# A minibinder for a betaproteobacterial thioredoxin-like protein

The starting design is a 64-residue minibinder that sits against a thioredoxin-like fold domain-containing protein from Betaproteobacteria. All complexes described here are predicted, and the rankings come from computed assessments of their interfaces, with nothing measured.

Target sequence: MALDASVMRAQAKPMVVLYSQAECSWCEEARHYLVPMSTAPASRDHALFRQVNIDSEVTLTDFGGVRTTHRAFARARKVRLTPTVVLYDADGKQLGEAIVGMRLPDFYGQYIINAIEAARSTLKPH

Starting design: MKEYRFKNLLFRIDGNAIIMEPEGAEWQLGRRKDAKRALATLKDELGYSEEDVKEVYRKLIEEN

The predicted pose of the binder on its target:
């Protein structure tokens, strides 16, 4: 996250964080939308994409350069439901509302695209 | 840690997790023991061929 913050500031990009966990079918559905966004020429340069596994003790360096774990990172932000998507600026400030769960699967991709565009406007007002 | 770059995607193994990194992204595709299912993402989500999936599997899982 800390190395990402440098890129995010330099390029005025938000970070899209998918909060996931093991054995989560709706998390797999969220990745169905998010993984192509992260590779497609039309969208891949609009944001950084990261996955946080709320059930994982794997190490992670947060936006401030502090070593923590995926689980601790999520707990500090009070994310308990997966899938949850949150957008952040380079300082780790939340941009817009969290997208919690997958209540309307047919519109999920559109919600993410709209959230990225709104976040980009906040960071890079052309 | 084992790594393999396929086109613009970096694949690596981190403990028992298979990680795929497009530029600017990081995704956990699945567990090492489920590698064939995890790497099917290349075909199922990204439109690569079955042969591309086999190439990544060979290089990332079987090499060494």
């Amino acid at each position: 996250m800390a190395l990402d913050a440098s890129v995010m500031r330099a390029q005025a990009k938000p970070m899209v964080v998918l909060y996931s966990q093991a054995e989560c079918s709706w998390c797999e559905e969220a990745r169905h939308y998010l993984v192509p966004m992260s590779t497609a020429p039309a969208s891949r340069d609009h944001a950084l994409f990261r996955q946080v596994n709320i059930d994982s003790e794997v190490t992670l360096t947060d936006f401030g350069g502090v070593r923590t774990t995926h689980r601790a990172f999520a707990r500090a932000r009070k994310v308990r439901l997966t899938p949850t998507v949150v957008l952040y600026d380079a300082d780790g400030k939340q941009l817009g509302e969290a997208i919690v769960g997958m209540r309307l699967p047919d519109f999920y991709g559109q919600y993410i695209i709209n959230a990225i565009e709104a976040a980009r406007s906040t960071l890079k007002p052309h | 840690m084992k790594e393999y770059r396929f086109k613009n995607l970096l694949f690596r193994i981190d403990g028992n997790a298979i990680i795929m990194e497009p530029e600017g992204a990081e995704w956990q595709l699945g567990r090492r023991k489920d590698a064939k299912r995890a790497l099917a993402t290349l075909k199922d989500e990204l439109g690569y061929s079955e042969e591309d999936v086999k190439e990544v599997y060979r290089k990332l899982i079987e090499e060494n």

The binder's fourth strand runs along a target strand, with G24, E26 and Q28 making backbone hydrogen bonds to target F49, R50 and Q51. Binder A25 rests on target F49. Binder W27 reaches between the target's sheet and helix, touching L18, R31, L34, V35, F49 and Q51 and hydrogen bonding to S38. Along that helix, binder P22 meets T39, L46 meets V35 and T39, and E45 hydrogen bonds to H32.

Each candidate is made from, and compared with, the parent sequence, meaning the best design so far. All substitutions are in the binder.

## The paired strand and its approach

E26I+Q28D ranks higher than the starting design and becomes the parent sequence. I26 keeps the backbone pairing with target F49, loses that with Q51 and now lies against R50. D28 retains the glutamine's hydrogen bonds to target Q51 and N53. Isoleucine favors strands and may suit the aliphatic part of R50, though the gain cannot be assigned to either substitution alone.

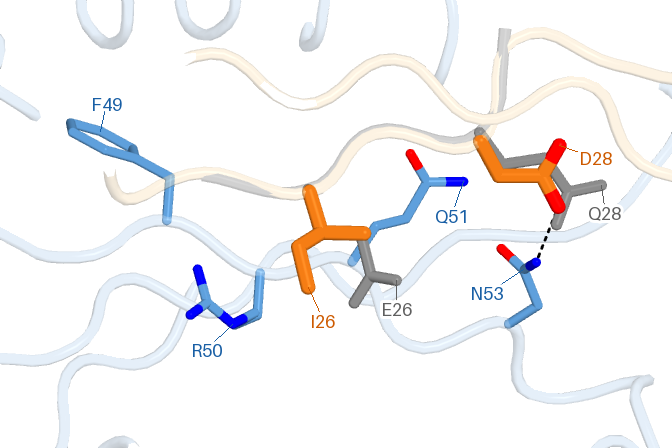
E26I+Q28D beside target F49, R50, Q51 and N53, with old side chains in gray, new ones in orange and target residues in blue. These views use one predicted model apiece and draw its polar contacts as dashes; the description keeps to bonds found in a majority of the models.

M20K+E23D ranks far lower, and no reliable pose is predicted. Binder M20 only grazes target V35, as binder E23 does S38, so lost contacts explain little. A charge at position 20 may disturb the binder's own packing.

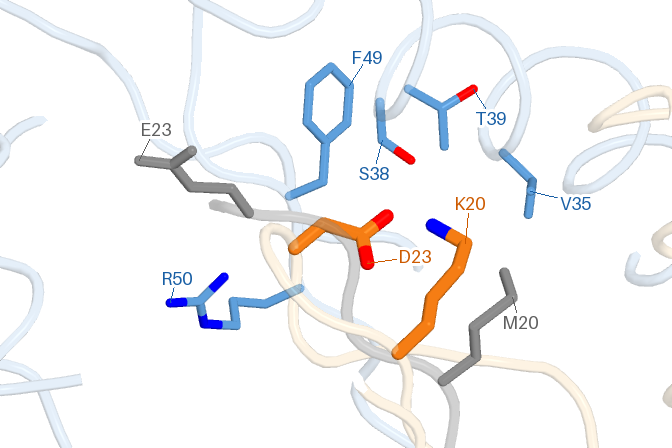
M20K+E23D overlaid on the parent pose, near target V35, S38 and T39.

W27I falls far below the parent sequence. The tryptophan spans the pocket lined by target L18, L34, V35 and F49, whereas the isoleucine candidate has no dependable placement. A small branched side chain probably cannot fill that space, and it has no ring NH to offer target S38.

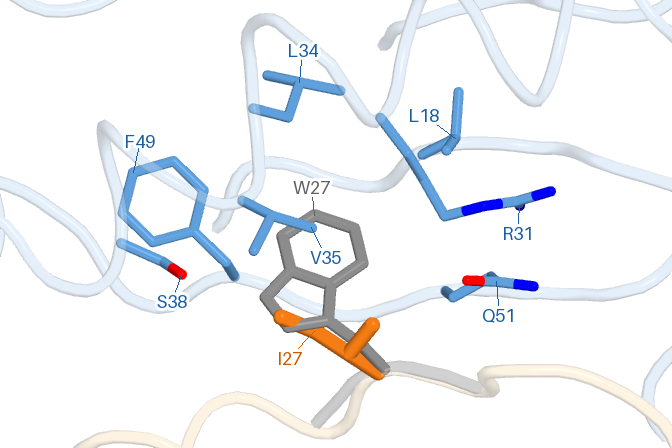
W27I overlaid on the parent pose, among target L18, L34, V35, S38 and F49.

## The helix face and neighboring loops

A25I+E45H also ranks far lower, leaving the binding mode uncertain. In the parent sequence, A25 lies on target F49 and E45 hydrogen bonds to target H32. Isoleucine may crowd the paired strands, or histidine may partner H32 poorly.

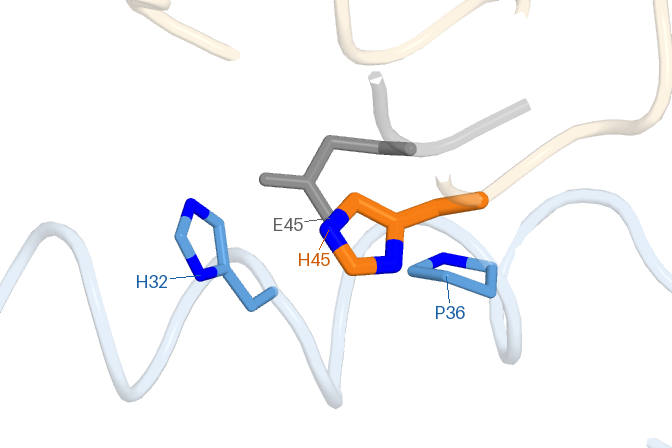
E45H with target H32 and P36.

With M20Q+P22A, the ranking drops sharply. Q20 still brushes target V35, but A22 loses the proline's hold on T39. Binder A25 also leaves target F49, and L46 leaves T39. These wider losses suggest a shift in the binder, perhaps because proline no longer stiffens the loop.

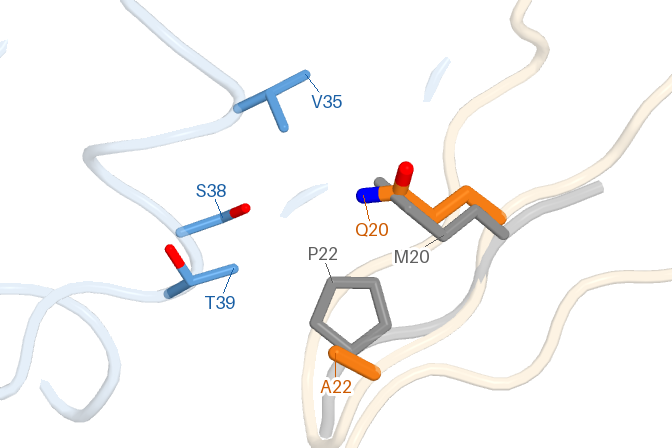
M20Q+P22A near target V35, S38 and T39.

L9R+E45D ranks well below the parent sequence and cannot be placed with confidence. Binder L9 has only a glancing contact with target T39, so arginine may do its harm within the binder. Aspartate could also be too short to reach target H32 as E45 does.

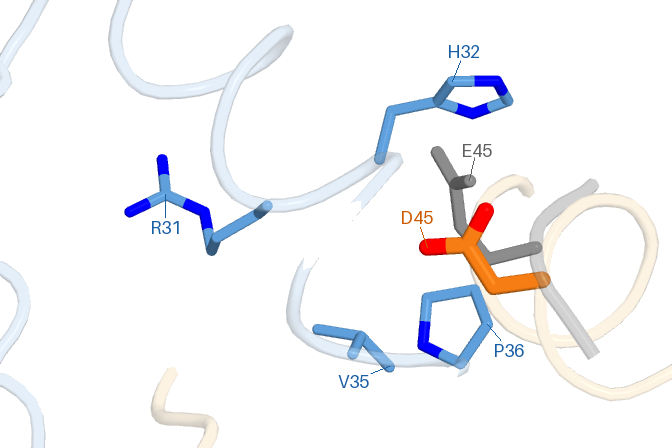
E45D overlaid on the parent pose, beside target R31, H32, V35 and P36.

P22Q+A25V ranks far lower, with no settled pose. It replaces the binder residues resting on target T39 and F49. Glutamine makes the loop more flexible and valine adds bulk beside F49, and either could upset the strand pairing.

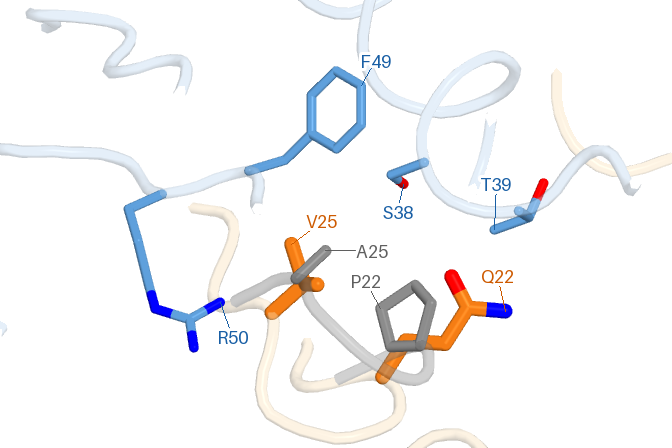
P22Q+A25V near target S38, T39, F49 and R50.

## The pocket and the strand's ends

For P22T+W27L, the ranking is much lower and the pose unresolved. The proline on target T39 and the tryptophan in the pocket are both replaced. Leucine, like isoleucine, lacks the broad ring and the hydrogen bond donor for target S38, which may be enough to explain the result.

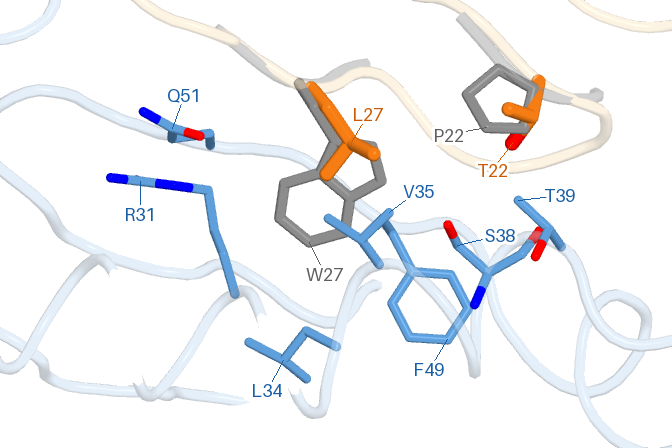
P22T+W27L overlaid on the parent pose, with target L34, V35, S38, T39 and F49.

E23F+I26D lands far below the parent sequence, without a trustworthy pose. Binder E23 has little contact with target S38 to lose, while I26 pairs with F49 and leans on R50. Aspartate might attract that arginine, but it is a poor strand former, and the bulky phenylalanine may not suit the loop.

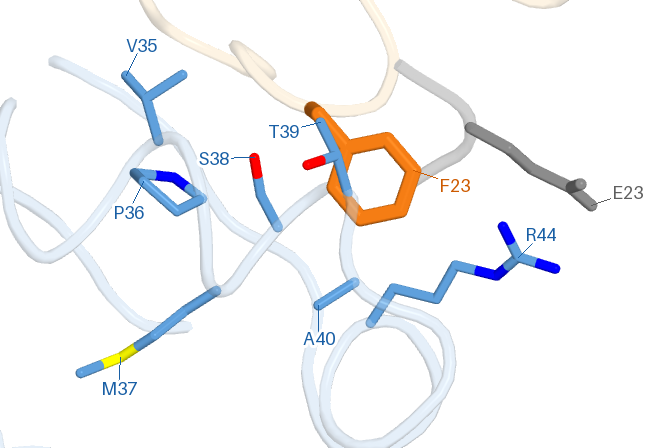
E23F overlaid on the parent pose, near target S38, T39 and R44.

D28E+L46F ranks far lower. Binder E28 keeps the hydrogen bonds to target Q51 and N53, and F46 adds P36 to the leucine's contacts with V35 and T39. The contacts do not account for the drop.

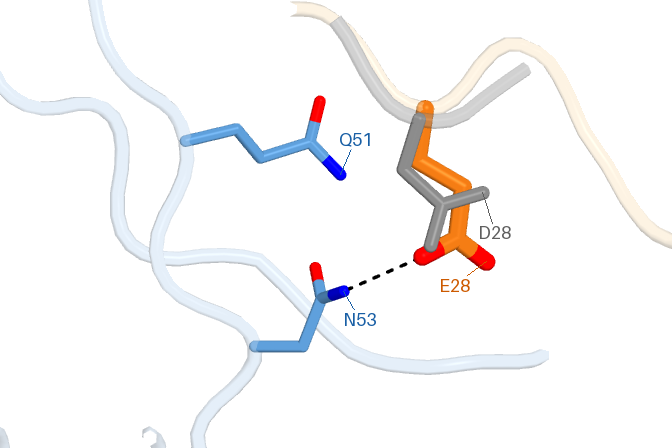
D28E beside target Q51 and N53.

## Around target H32, V35 and R44

N8D+E45Y ranks higher and is carried forward. Where binder N8 only skims target R44, D8 forms a salt bridge. Y45 trades the glutamate's hydrogen bond to target H32 for one to the backbone of target E28, and its ring covers R31, H32 and V35. Binder L46 also gains contact with target P36. Both the charge pairing and the broader packing plausibly help, but neither is tested separately.

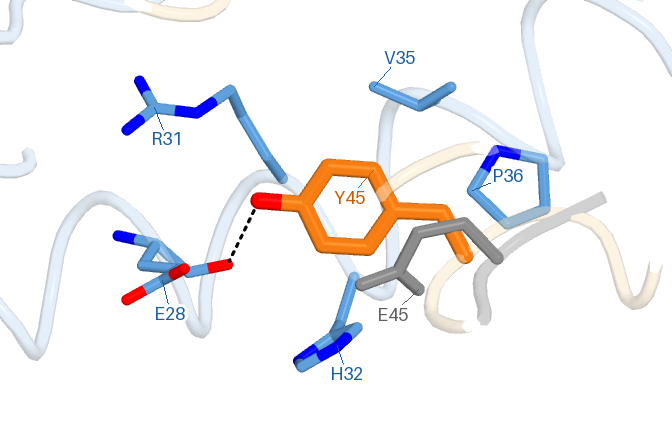
E45Y against target E28, R31, H32, V35 and P36.

M20N alone ranks far lower than the new parent sequence, and the predicted pose becomes unreliable. Position 20 therefore matters despite its marginal contact with target V35. Methionine may support the binder's fold beneath the interface, a role that would fit the results for candidates carrying polar lysine or glutamine here.

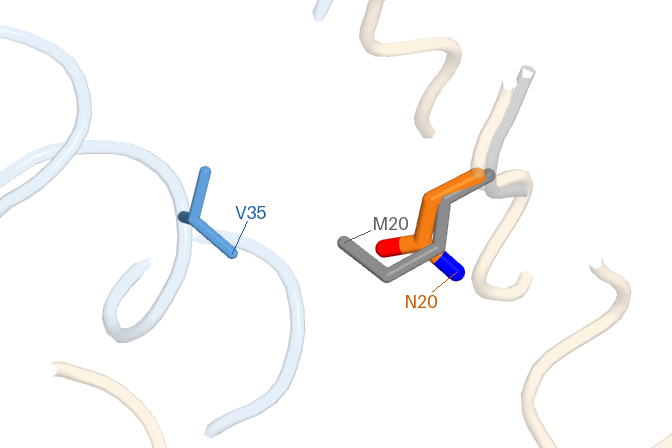
M20N near target V35.

W27M+D28Q ranks much lower and yields no convincing placement. Q28 restores a starting residue that can hydrogen bond to target Q51 and N53, so suspicion falls mainly on position 27. Methionine is long, but it offers neither the tryptophan's flat surface nor its hydrogen bond to target S38.

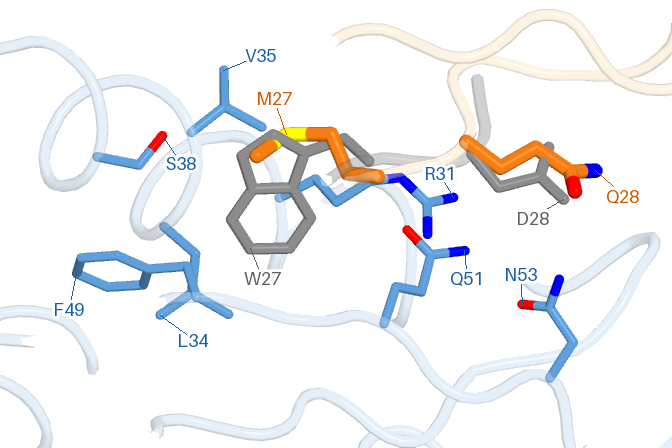
W27M+D28Q overlaid on the parent pose, with target L34, S38, F49, Q51 and N53.

M20L+P22I drops far down the ranking, with its pose in doubt. The residues near target V35 and T39 both stay hydrophobic, so that property alone is insufficient. The methionine's shape, the proline's backbone constraint or both may be needed.

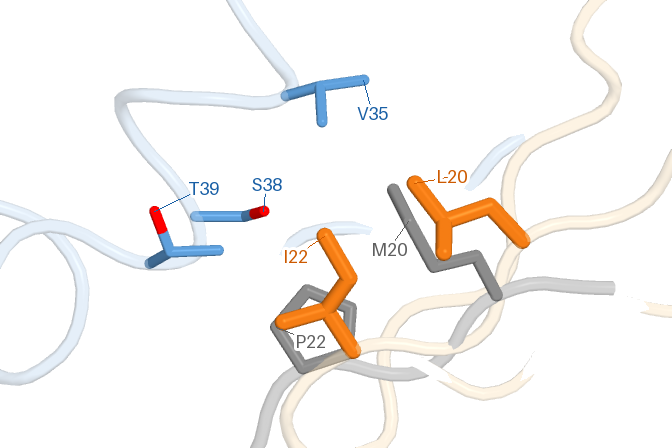
M20L+P22I near target V35, S38 and T39.

T41I ranks higher, giving a new parent sequence. The threonine has no stable target contact, but I41 settles against target H32 and V35. Binder Y45 now hydrogen bonds to H32 and gives up target E28, R31 and V35. Isoleucine appears to cover this partly hydrophobic patch well enough to outweigh those losses.

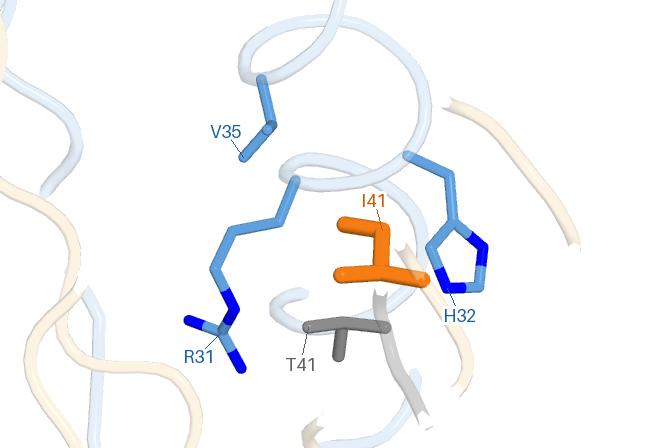
T41I beside target R31, H32 and V35.

## The edges of the interface

R37Y+L46K ranks far lower. Y37 loses the arginine's salt bridge with target E28, and K46 leaves target V35 and P36, only brushing T39. Binder Y45 moves from target H32 to V35, and the bridge from binder D8 to target R44 disappears. Removing a charge pair and putting a charge on a nonpolar patch could each contribute.

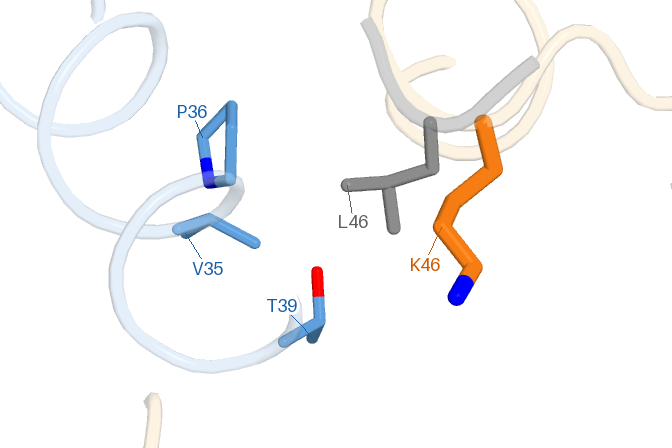
L46K near target V35, P36 and T39.

P22F+E23K ranks far beneath the parent sequence, and no pose is well supported. A large ring replaces the proline on target T39, and the charge beside target S38 is reversed. Either could disrupt the loop leading into the paired strand.

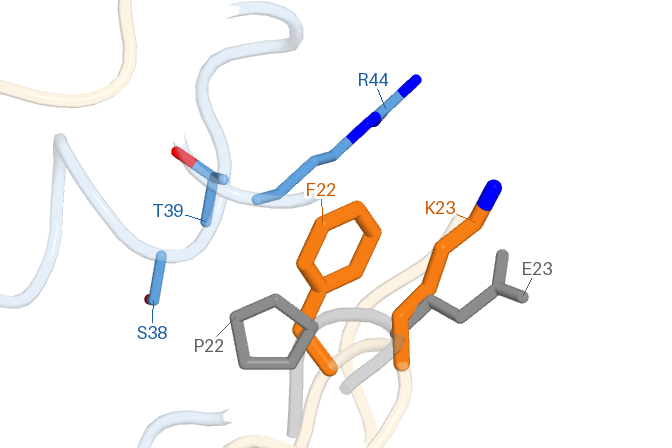
P22F+E23K near target S38, T39 and R44.

## What the target wants from a binder

The best design carries N8D+E26I+Q28D+T41I+E45Y. It ranks far higher than the starting design, and its interface is predicted with confidence.

Final design: MKEYRFKDLLFRIDGNAIIMEPEGAIWDLGRRKDAKRALAILKDYLGYSEEDVKEVYRKLIEEN

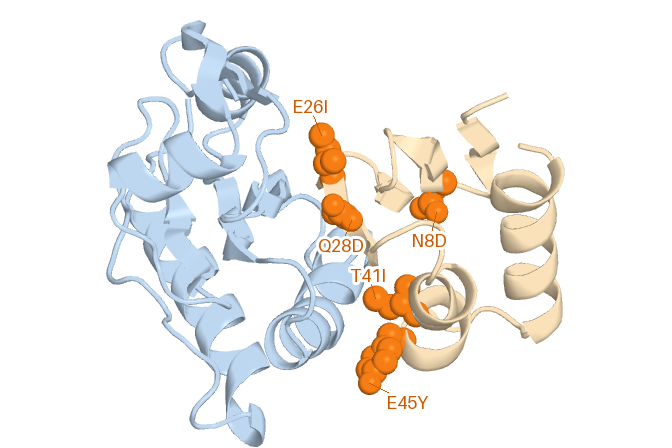
The whole final complex, with the target in pale blue, the binder in pale orange and side chains that differ from the start as orange spheres.

The predictions favor a binder strand paired with target F49 to Q51, with tryptophan at position 27 filling the adjacent pocket and hydrogen bonding to S38. Around it, the best design has glycine at 24, a small alanine at 25, a strand-forming isoleucine at 26 against target R50, and a short aspartate at 28 by target N53.

On the target helix, they favor hydrophobic cover from binder I41 and L46 across H32, V35 and P36, with Y45 both packing against and hydrogen bonding to H32. Complementary charges flank the site, with binder D8 facing target R44 and binder R37 facing target E28. Apart from I41, the evidence for these residues comes from paired substitutions.

The clearest things to avoid are a smaller, nonaromatic side chain at binder position 27 and a polar one at 20. The predictions also favor keeping binder P22, E23, A25 and L46, since every candidate that replaces one ranks far lower, though always alongside a second substitution.